# Shaping a helical minibinder against RidA

The starting design is an 85-residue helical minibinder that lays its third helix across the enamine deaminase RidA from Alphaproteobacteria, with support from the other two helices.

Target sequence: MTRRSIDVDKPFQKALPFAQGVVVEGELLFTSGITARDENGEVVGVGDLERQFEQCFGNIADIFEAAGTNFDHLVKVIMYTTDIRQCYEFPNAWRQYFGARPASTLVEVSALAHPDMMLEIEAVARIP

Starting binder: SKEEAQEIAEEFMAVYNEMVELIELVDNGEADKEETIKELDELMEELSELYEQLKENADDIDPKDDRNYAYQRMLVWFALEDLKQ

Co-folded model of the target and the binder:
Amino acid sequence: MTRRSIDVDKPFQKALPFAQGVVVEGELLFTSGITARDENGEVVGVGDLERQFEQCFGNIADIFEAAGTNFDHLVKVIMYTTDIRQCYEFPNAWRQYFGARPASTLVEVSALAHPDMMLEIEAVARIP
Amino acid sequence: SKEEAQEIAEEFMAVYNEMVELIELVDNGEADKEETIKELDELMEELSELYEQLKENADDIDPKDDRNYAYQRMLVWFALEDLKQ
């Protein structure tokens, strides 16, 4: 196997949408910080973090497709949000993108580059 | 009020802890999976309603605890979905 998840001594850890660590080998894609801009460069989902979550991951999906990978090969996600409580409120959306159980960081920040942005995501995926 | 928020939080934690115990019993093979999932679905609905009440009373909740309730709800949501696989 070219991938192995690491989960250590926590209740329900293996049920979570992320692993404590991910061991991989092979070619890796690192994205820039991706925000909830649409095809016209406009921030969408103002005040709606779940909508911005979907837009960010949709934009990441486009990058993955161009690089010849997909979310089955997602290794790591770093999420910066302005509203961490709201970010926990839509676990079904997490499940749709986190099926590979990437290593994951979620932190609350005071601001992003545009006042309407509530989420910015860096992703790492393996190129199969 | 602070008293109302405290009562809601205590009820939330009671439901949360019951869900954790039931999930552990299924994981350990000590409870019937299908019957327990039905009970957990009802508790998940109850927990979600209590979470919304906590949000309505956020000004009366210790900020430290407020973020934890959202996380705890997400935790048991995922654990329950994992049981259903």

On helix 3, the binder's Tyr71, Met74, Trp77 and Phe78 cover a largely nonpolar patch formed by target Pro17, Tyr88, Pro91 and Trp94. Nearby, binder Val20, Ile23, Leu75 and Ala79 surround target Phe12. Salt bridges line the edges, joining binder Lys55, Asp66, Arg67 and Glu81 to target Glu89, Arg85, Glu108 and Arg95, respectively.

All structures and binding outcomes here are computed by a structure prediction model, not measured. Each variant is built on and compared with the parent, the best design up to that point.

## The rim from target Arg85 to Arg95

The p.Tyr51Glu/p.Ala58Trp/p.Trp77Tyr variant looks like a big step backward in predicted binding. Binder Tyr51 hydrogen bonds to target Glu89, whereas glutamate makes no lasting contact and may be repelled. Binder Lys55 also stops resting against Glu89. The new Trp58 leans on target Arg85, while Tyr77 keeps target Pro91 and hydrogen bonds to Asn92 but no longer reaches Arg95. With three changes at once, none can be singled out.

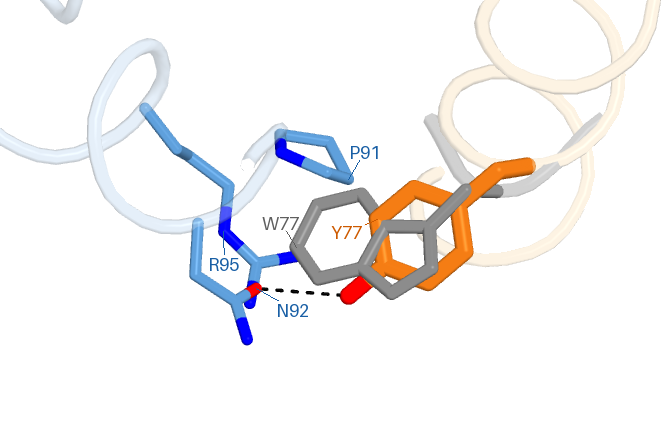
The binder's p.Trp77Tyr change beside target Pro91, Asn92 and Arg95, with the old side chain gray, the new one orange and target residues blue. Here and below, any dashes link polar atoms that lie close in one sampled model; the discussion ignores those that don't recur across predictions.

Set against the parent, p.Glu81Trp is indistinguishable in modelled binding. The salt bridge to target Arg95 gives way to an indole lying against the arginine, perhaps an even trade. Elsewhere, binder Phe78 picks up target Leu16 and binder Leu75 leaves target Phe12.

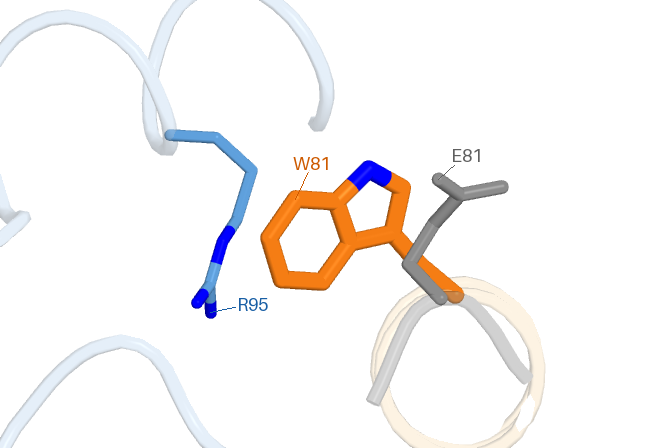
The p.Glu81Trp change with target Arg95.

Once p.Tyr51Phe/p.Arg73Gln/p.Glu81Ala is made, the binder is expected to grip RidA more loosely. Phe51 still meets target Glu89 but lacks the hydroxyl for a hydrogen bond. Gln73 gives up the arginine's light contact with target Glu89 and Pro91, and Ala81 cannot form the salt bridge to target Arg95. These losses may add up.

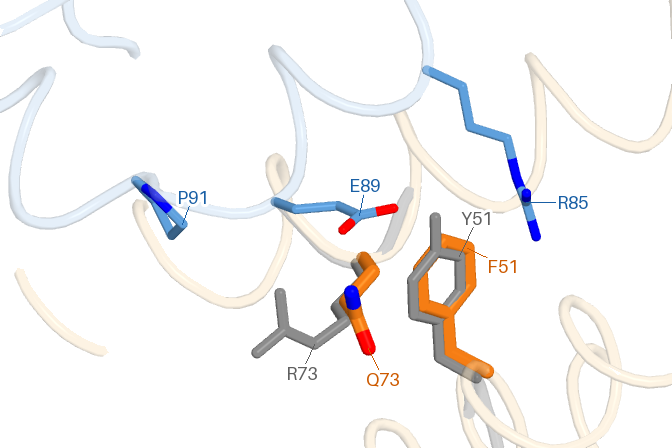
The p.Tyr51Phe and p.Arg73Gln changes near target Arg85, Glu89 and Pro91.

Carrying p.Asp66Glu/p.Glu81His, the modelled complex appears as stable as the parent's. Glu66 stays against target Arg85 without the aspartate's salt bridge, and His81 only grazes target Arg95. Two ion pairs vanish at no evident cost, suggesting that neither is essential.

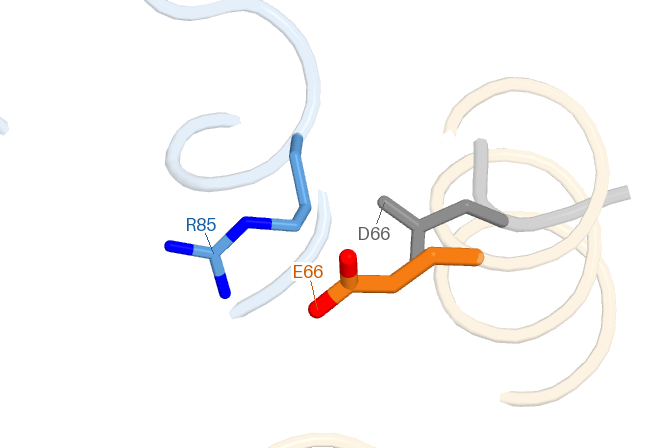
The p.Asp66Glu change with target Arg85.

With p.Asp66Ala/p.Trp77Tyr in place, the binder is predicted to hold the target about as well as before. Ala66 scarcely reaches target Arg85, and Tyr77 covers target Pro91 and Asn92 but not Arg95. Binder Met74 and Leu75 also lose target Trp94 and Leu16, respectively. Since tyrosine is tolerated here, it probably does not account for the first variant's large drop on its own.

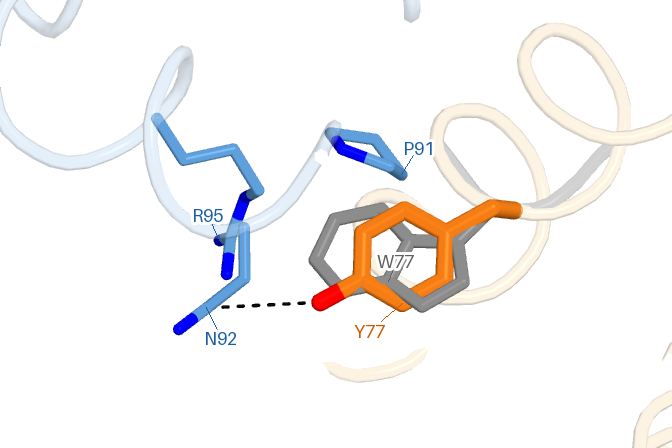
The p.Trp77Tyr change with target Pro91, Asn92 and Arg95.

## The binder's loop and helix 3, around target Arg85 and Tyr88

Introduced into the parent, p.Ala58Leu produces no net change in computed binding. Position 58 sits in the loop before helix 3, where alanine only brushes target Arg85. Leucine makes fuller contact, but binder Asp66 loses its salt bridge and binder Lys55 ends up near the like-charged arginine, which may cancel any benefit.

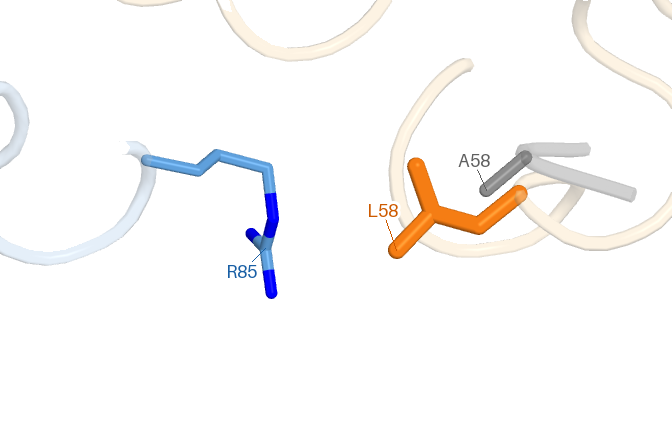
The p.Ala58Leu change with target Arg85.

Honestly, p.Ala58Thr looks like a wash in the prediction. Threonine adds a hydrogen bond to target Arg85, but at the rim such a bond may be worth little more than the one to water it replaces.

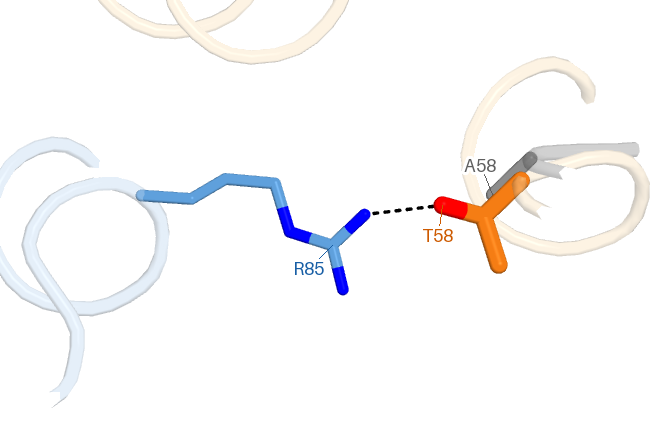
The p.Ala58Thr change with target Arg85.

The p.Ala70Val/p.Arg73Asn variant comes out inferior to the parent in predicted binding. Val70 touches target Arg85 and Tyr88 just as alanine does, while Asn73 has no stable partner. Binder Lys55 shifts from target Glu89 toward Arg85, and binder Tyr71 and Met74 lose their contacts with target Tyr88 and Trp94, respectively. The branched valine may be nudging the helix out of place, though the loss of Arg73 could also matter.

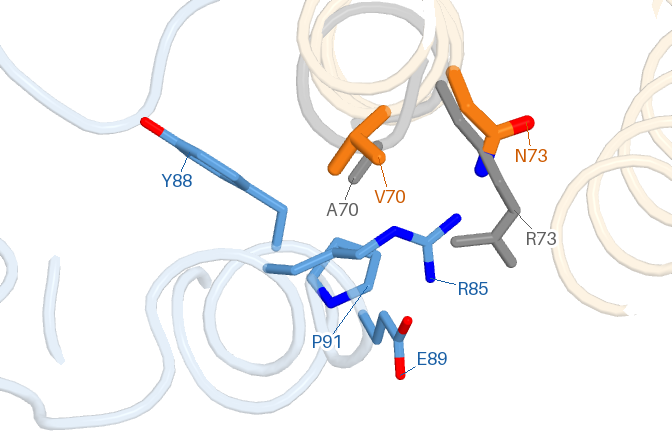
The p.Ala70Val and p.Arg73Asn changes near target Arg85, Tyr88, Glu89 and Pro91.

Once p.Ala58Glu/p.Met74Phe is made, the binder is expected to grip RidA more tightly, and this variant becomes the parent. Glu58 forms a salt bridge with target Arg85. In the middle of helix 3, Phe74 keeps methionine's contacts with target Tyr88 and Trp94 and adds Pro17 and Pro91. A flat ring suits a pocket walled by prolines and aromatics, although the gain cannot be divided between the two changes.

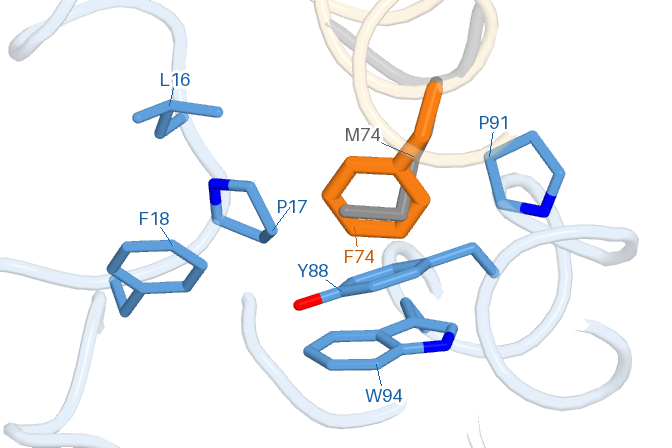
The p.Met74Phe change among target Leu16, Pro17, Phe18, Tyr88, Pro91 and Trp94.

Carrying p.Tyr71Phe, the complex appears about as stable in the model as the new parent's. Either ring rests against target Tyr88, so the hydroxyl on binder Tyr71 seems dispensable.

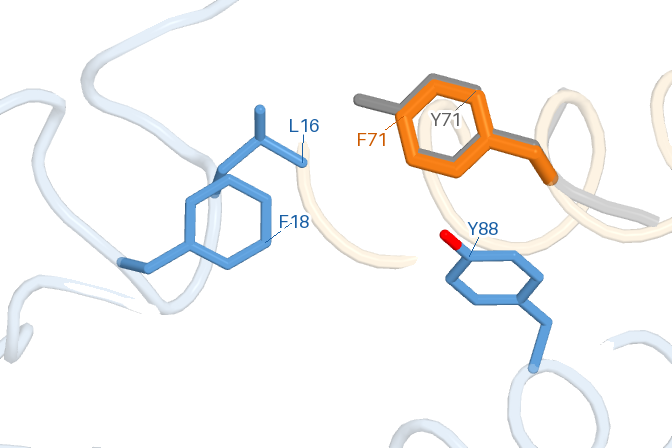
The p.Tyr71Phe change with target Leu16, Phe18 and Tyr88.

With p.Tyr71Ile in place, the binder is predicted to bind better, and the change is kept. Isoleucine meets the same target Tyr88, while binder Ala70 eases away from that residue and from target Arg85. The contacts do not explain the gain; a compact aliphatic side chain may simply fit better than either ring.

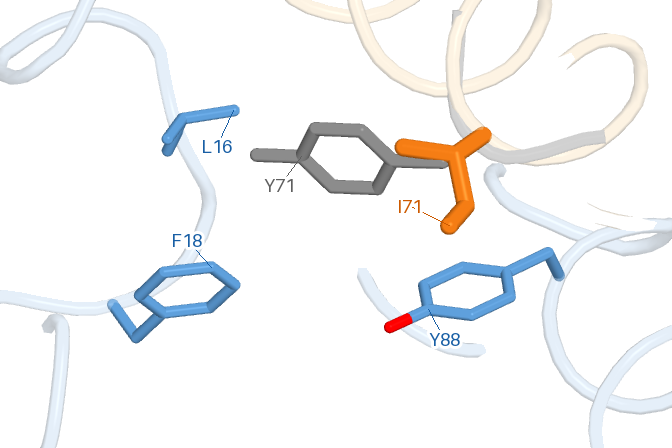
The p.Tyr71Ile change with target Leu16, Phe18 and Tyr88.

## The target's Phe12 loop and the charged edges

Introduced into the parent, p.Asp66Ser/p.Ala79Met/p.Glu81Trp produces a gain in computed binding, and all three changes carry forward. Ser66 hydrogen bonds to target Arg85 in place of a salt bridge, and Met79 offers target Phe12 a longer nonpolar side chain. Trp81 lies against target Arg95, which the glutamate hardly reaches in this parent. Binder Glu24 also comes into contact with Phe12 as Val20 leaves it. Trp81 alone was neutral in an earlier background, so its share of the gain is uncertain.

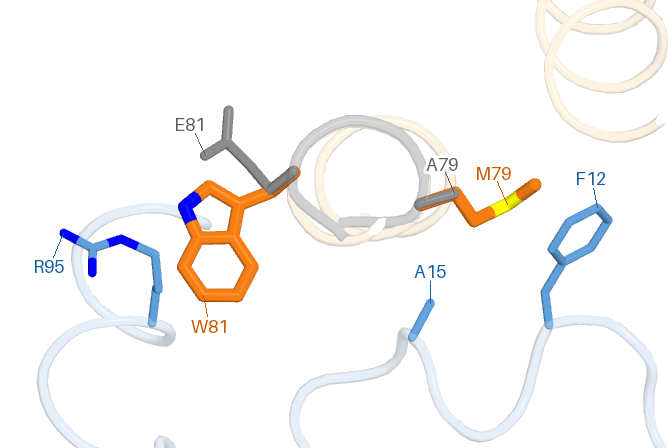
The p.Ala79Met and p.Glu81Trp changes with target Phe12, Ala15 and Arg95.

The p.Lys55Arg variant looks like a wash for predicted binding. Arginine preserves the salt bridge to target Glu89 and also reaches target Arg85, where the extra contact may be offset by repulsion between positive charges.

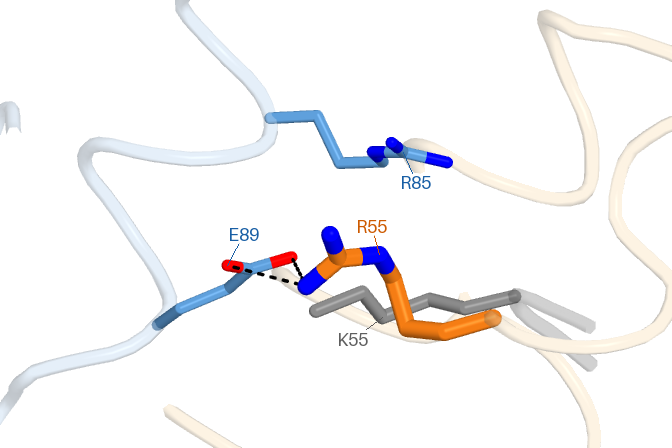
The p.Lys55Arg change with target Arg85 and Glu89.

Set against the parent, p.Ile71Phe/p.Arg73Lys/p.Met79Ala is inferior in modelled binding. Phe71 still touches target Tyr88 and Ala79 still touches target Phe12, but Lys73 loses the arginine's glancing contacts with target Tyr88, Glu89 and Pro91. Binder Val20 and Ala70 regain their earlier partners. The result fits the earlier preference for isoleucine over a ring at position 71, though the other two changes may contribute.

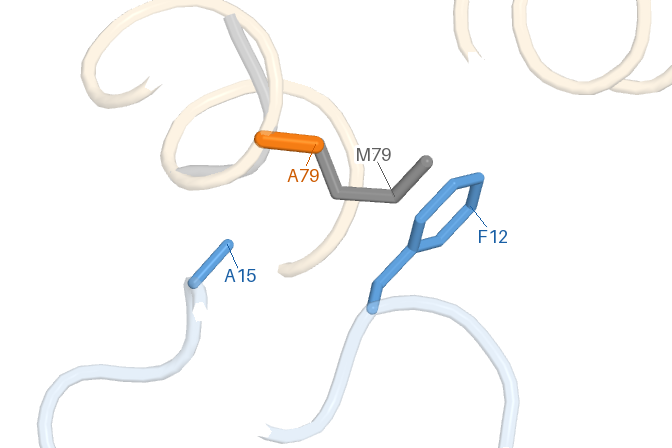
The p.Met79Ala change with target Phe12 and Ala15.

## The central patch and helix 1

Once p.Phe74Asn is made, the binder is expected to grip RidA far more loosely. Asparagine stays against target Tyr88 and hydrogen bonds to its backbone, but abandons target Pro17, Pro91 and Trp94. At target Phe12, binder Val20 takes over from Ile23. This single change suggests that a hydrogen bond is a poor substitute for filling the nonpolar pocket.

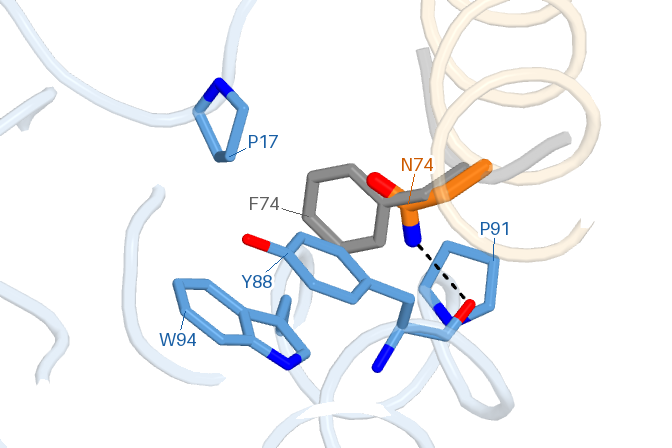
The p.Phe74Asn change with target Pro17, Tyr88, Pro91 and Trp94.

Carrying p.Glu24Asn/p.Asp27Tyr/p.Ala70Gln, the modelled complex appears much less stable than the parent's. On helix 1, Asn24 keeps contact with target Phe12 and Tyr27 joins it. Gln70 presses against target Arg85 and Tyr88, hydrogen bonding to the Arg85 backbone and to Glu89. Meanwhile, binder Ser66 loses its hydrogen bond to Arg85, Arg67 stops touching target Ile84, and Lys55 no longer rests against Glu89. Glutamine may be crowding its neighbors, but the helix 1 changes cannot be ruled out.

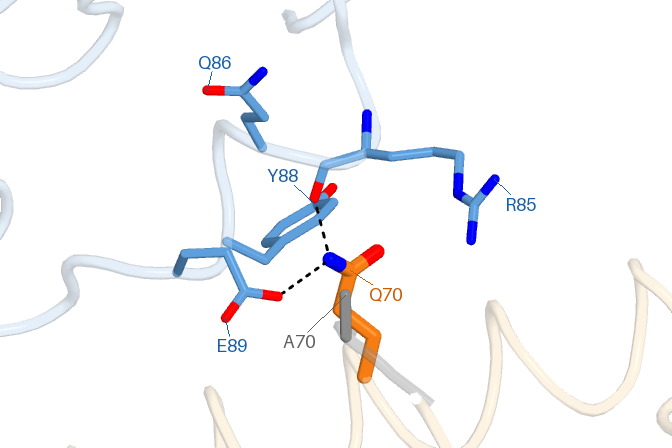
The p.Ala70Gln change with target Arg85, Gln86, Tyr88 and Glu89.

## The resulting interface

The best design carries p.Ala58Glu/p.Asp66Ser/p.Tyr71Ile/p.Met74Phe/p.Ala79Met/p.Glu81Trp. It is predicted to bind far better than the starting design, and its interface is modelled with confidence.

Final binder: SKEEAQEIAEEFMAVYNEMVELIELVDNGEADKEETIKELDELMEELSELYEQLKENEDDIDPKDSRNYAIQRFLVWFMLWDLKQ

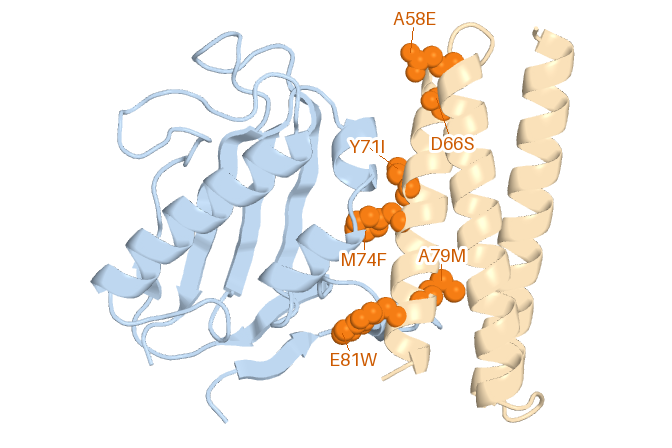
The whole final complex, with the target pale blue, the binder pale orange and side chains that differ from the start as orange spheres.

## What RidA wants from a binder

The predictions favor a nonpolar center on helix 3. The clearest preference is for phenylalanine at binder position 74, among target Pro17, Tyr88, Pro91 and Trp94, with isoleucine rather than a ring at 71. Phe78 and an aromatic residue at 77 extend that surface toward target Pro91 and Arg95. The best design also sets Met79, Ile23 and Glu24 against target Phe12 and Trp81 against target Arg95, though their separate contributions are unresolved.

At the rim, the predictions favor keeping binder Tyr51 and a positive residue at 55 facing target Glu89. Glu58 and Ser66 suit target Arg85, and Arg67, never varied, pairs with target Glu108. Positions 58, 66 and 81 accept a range of side chains.

The main thing to avoid is a small polar residue at 74. Enlarging Ala70 or replacing Tyr51 or Arg73 also lowers predicted binding in every variant that does so, though always alongside other changes. Extra hydrogen bonds alone are no guarantee of a better prediction.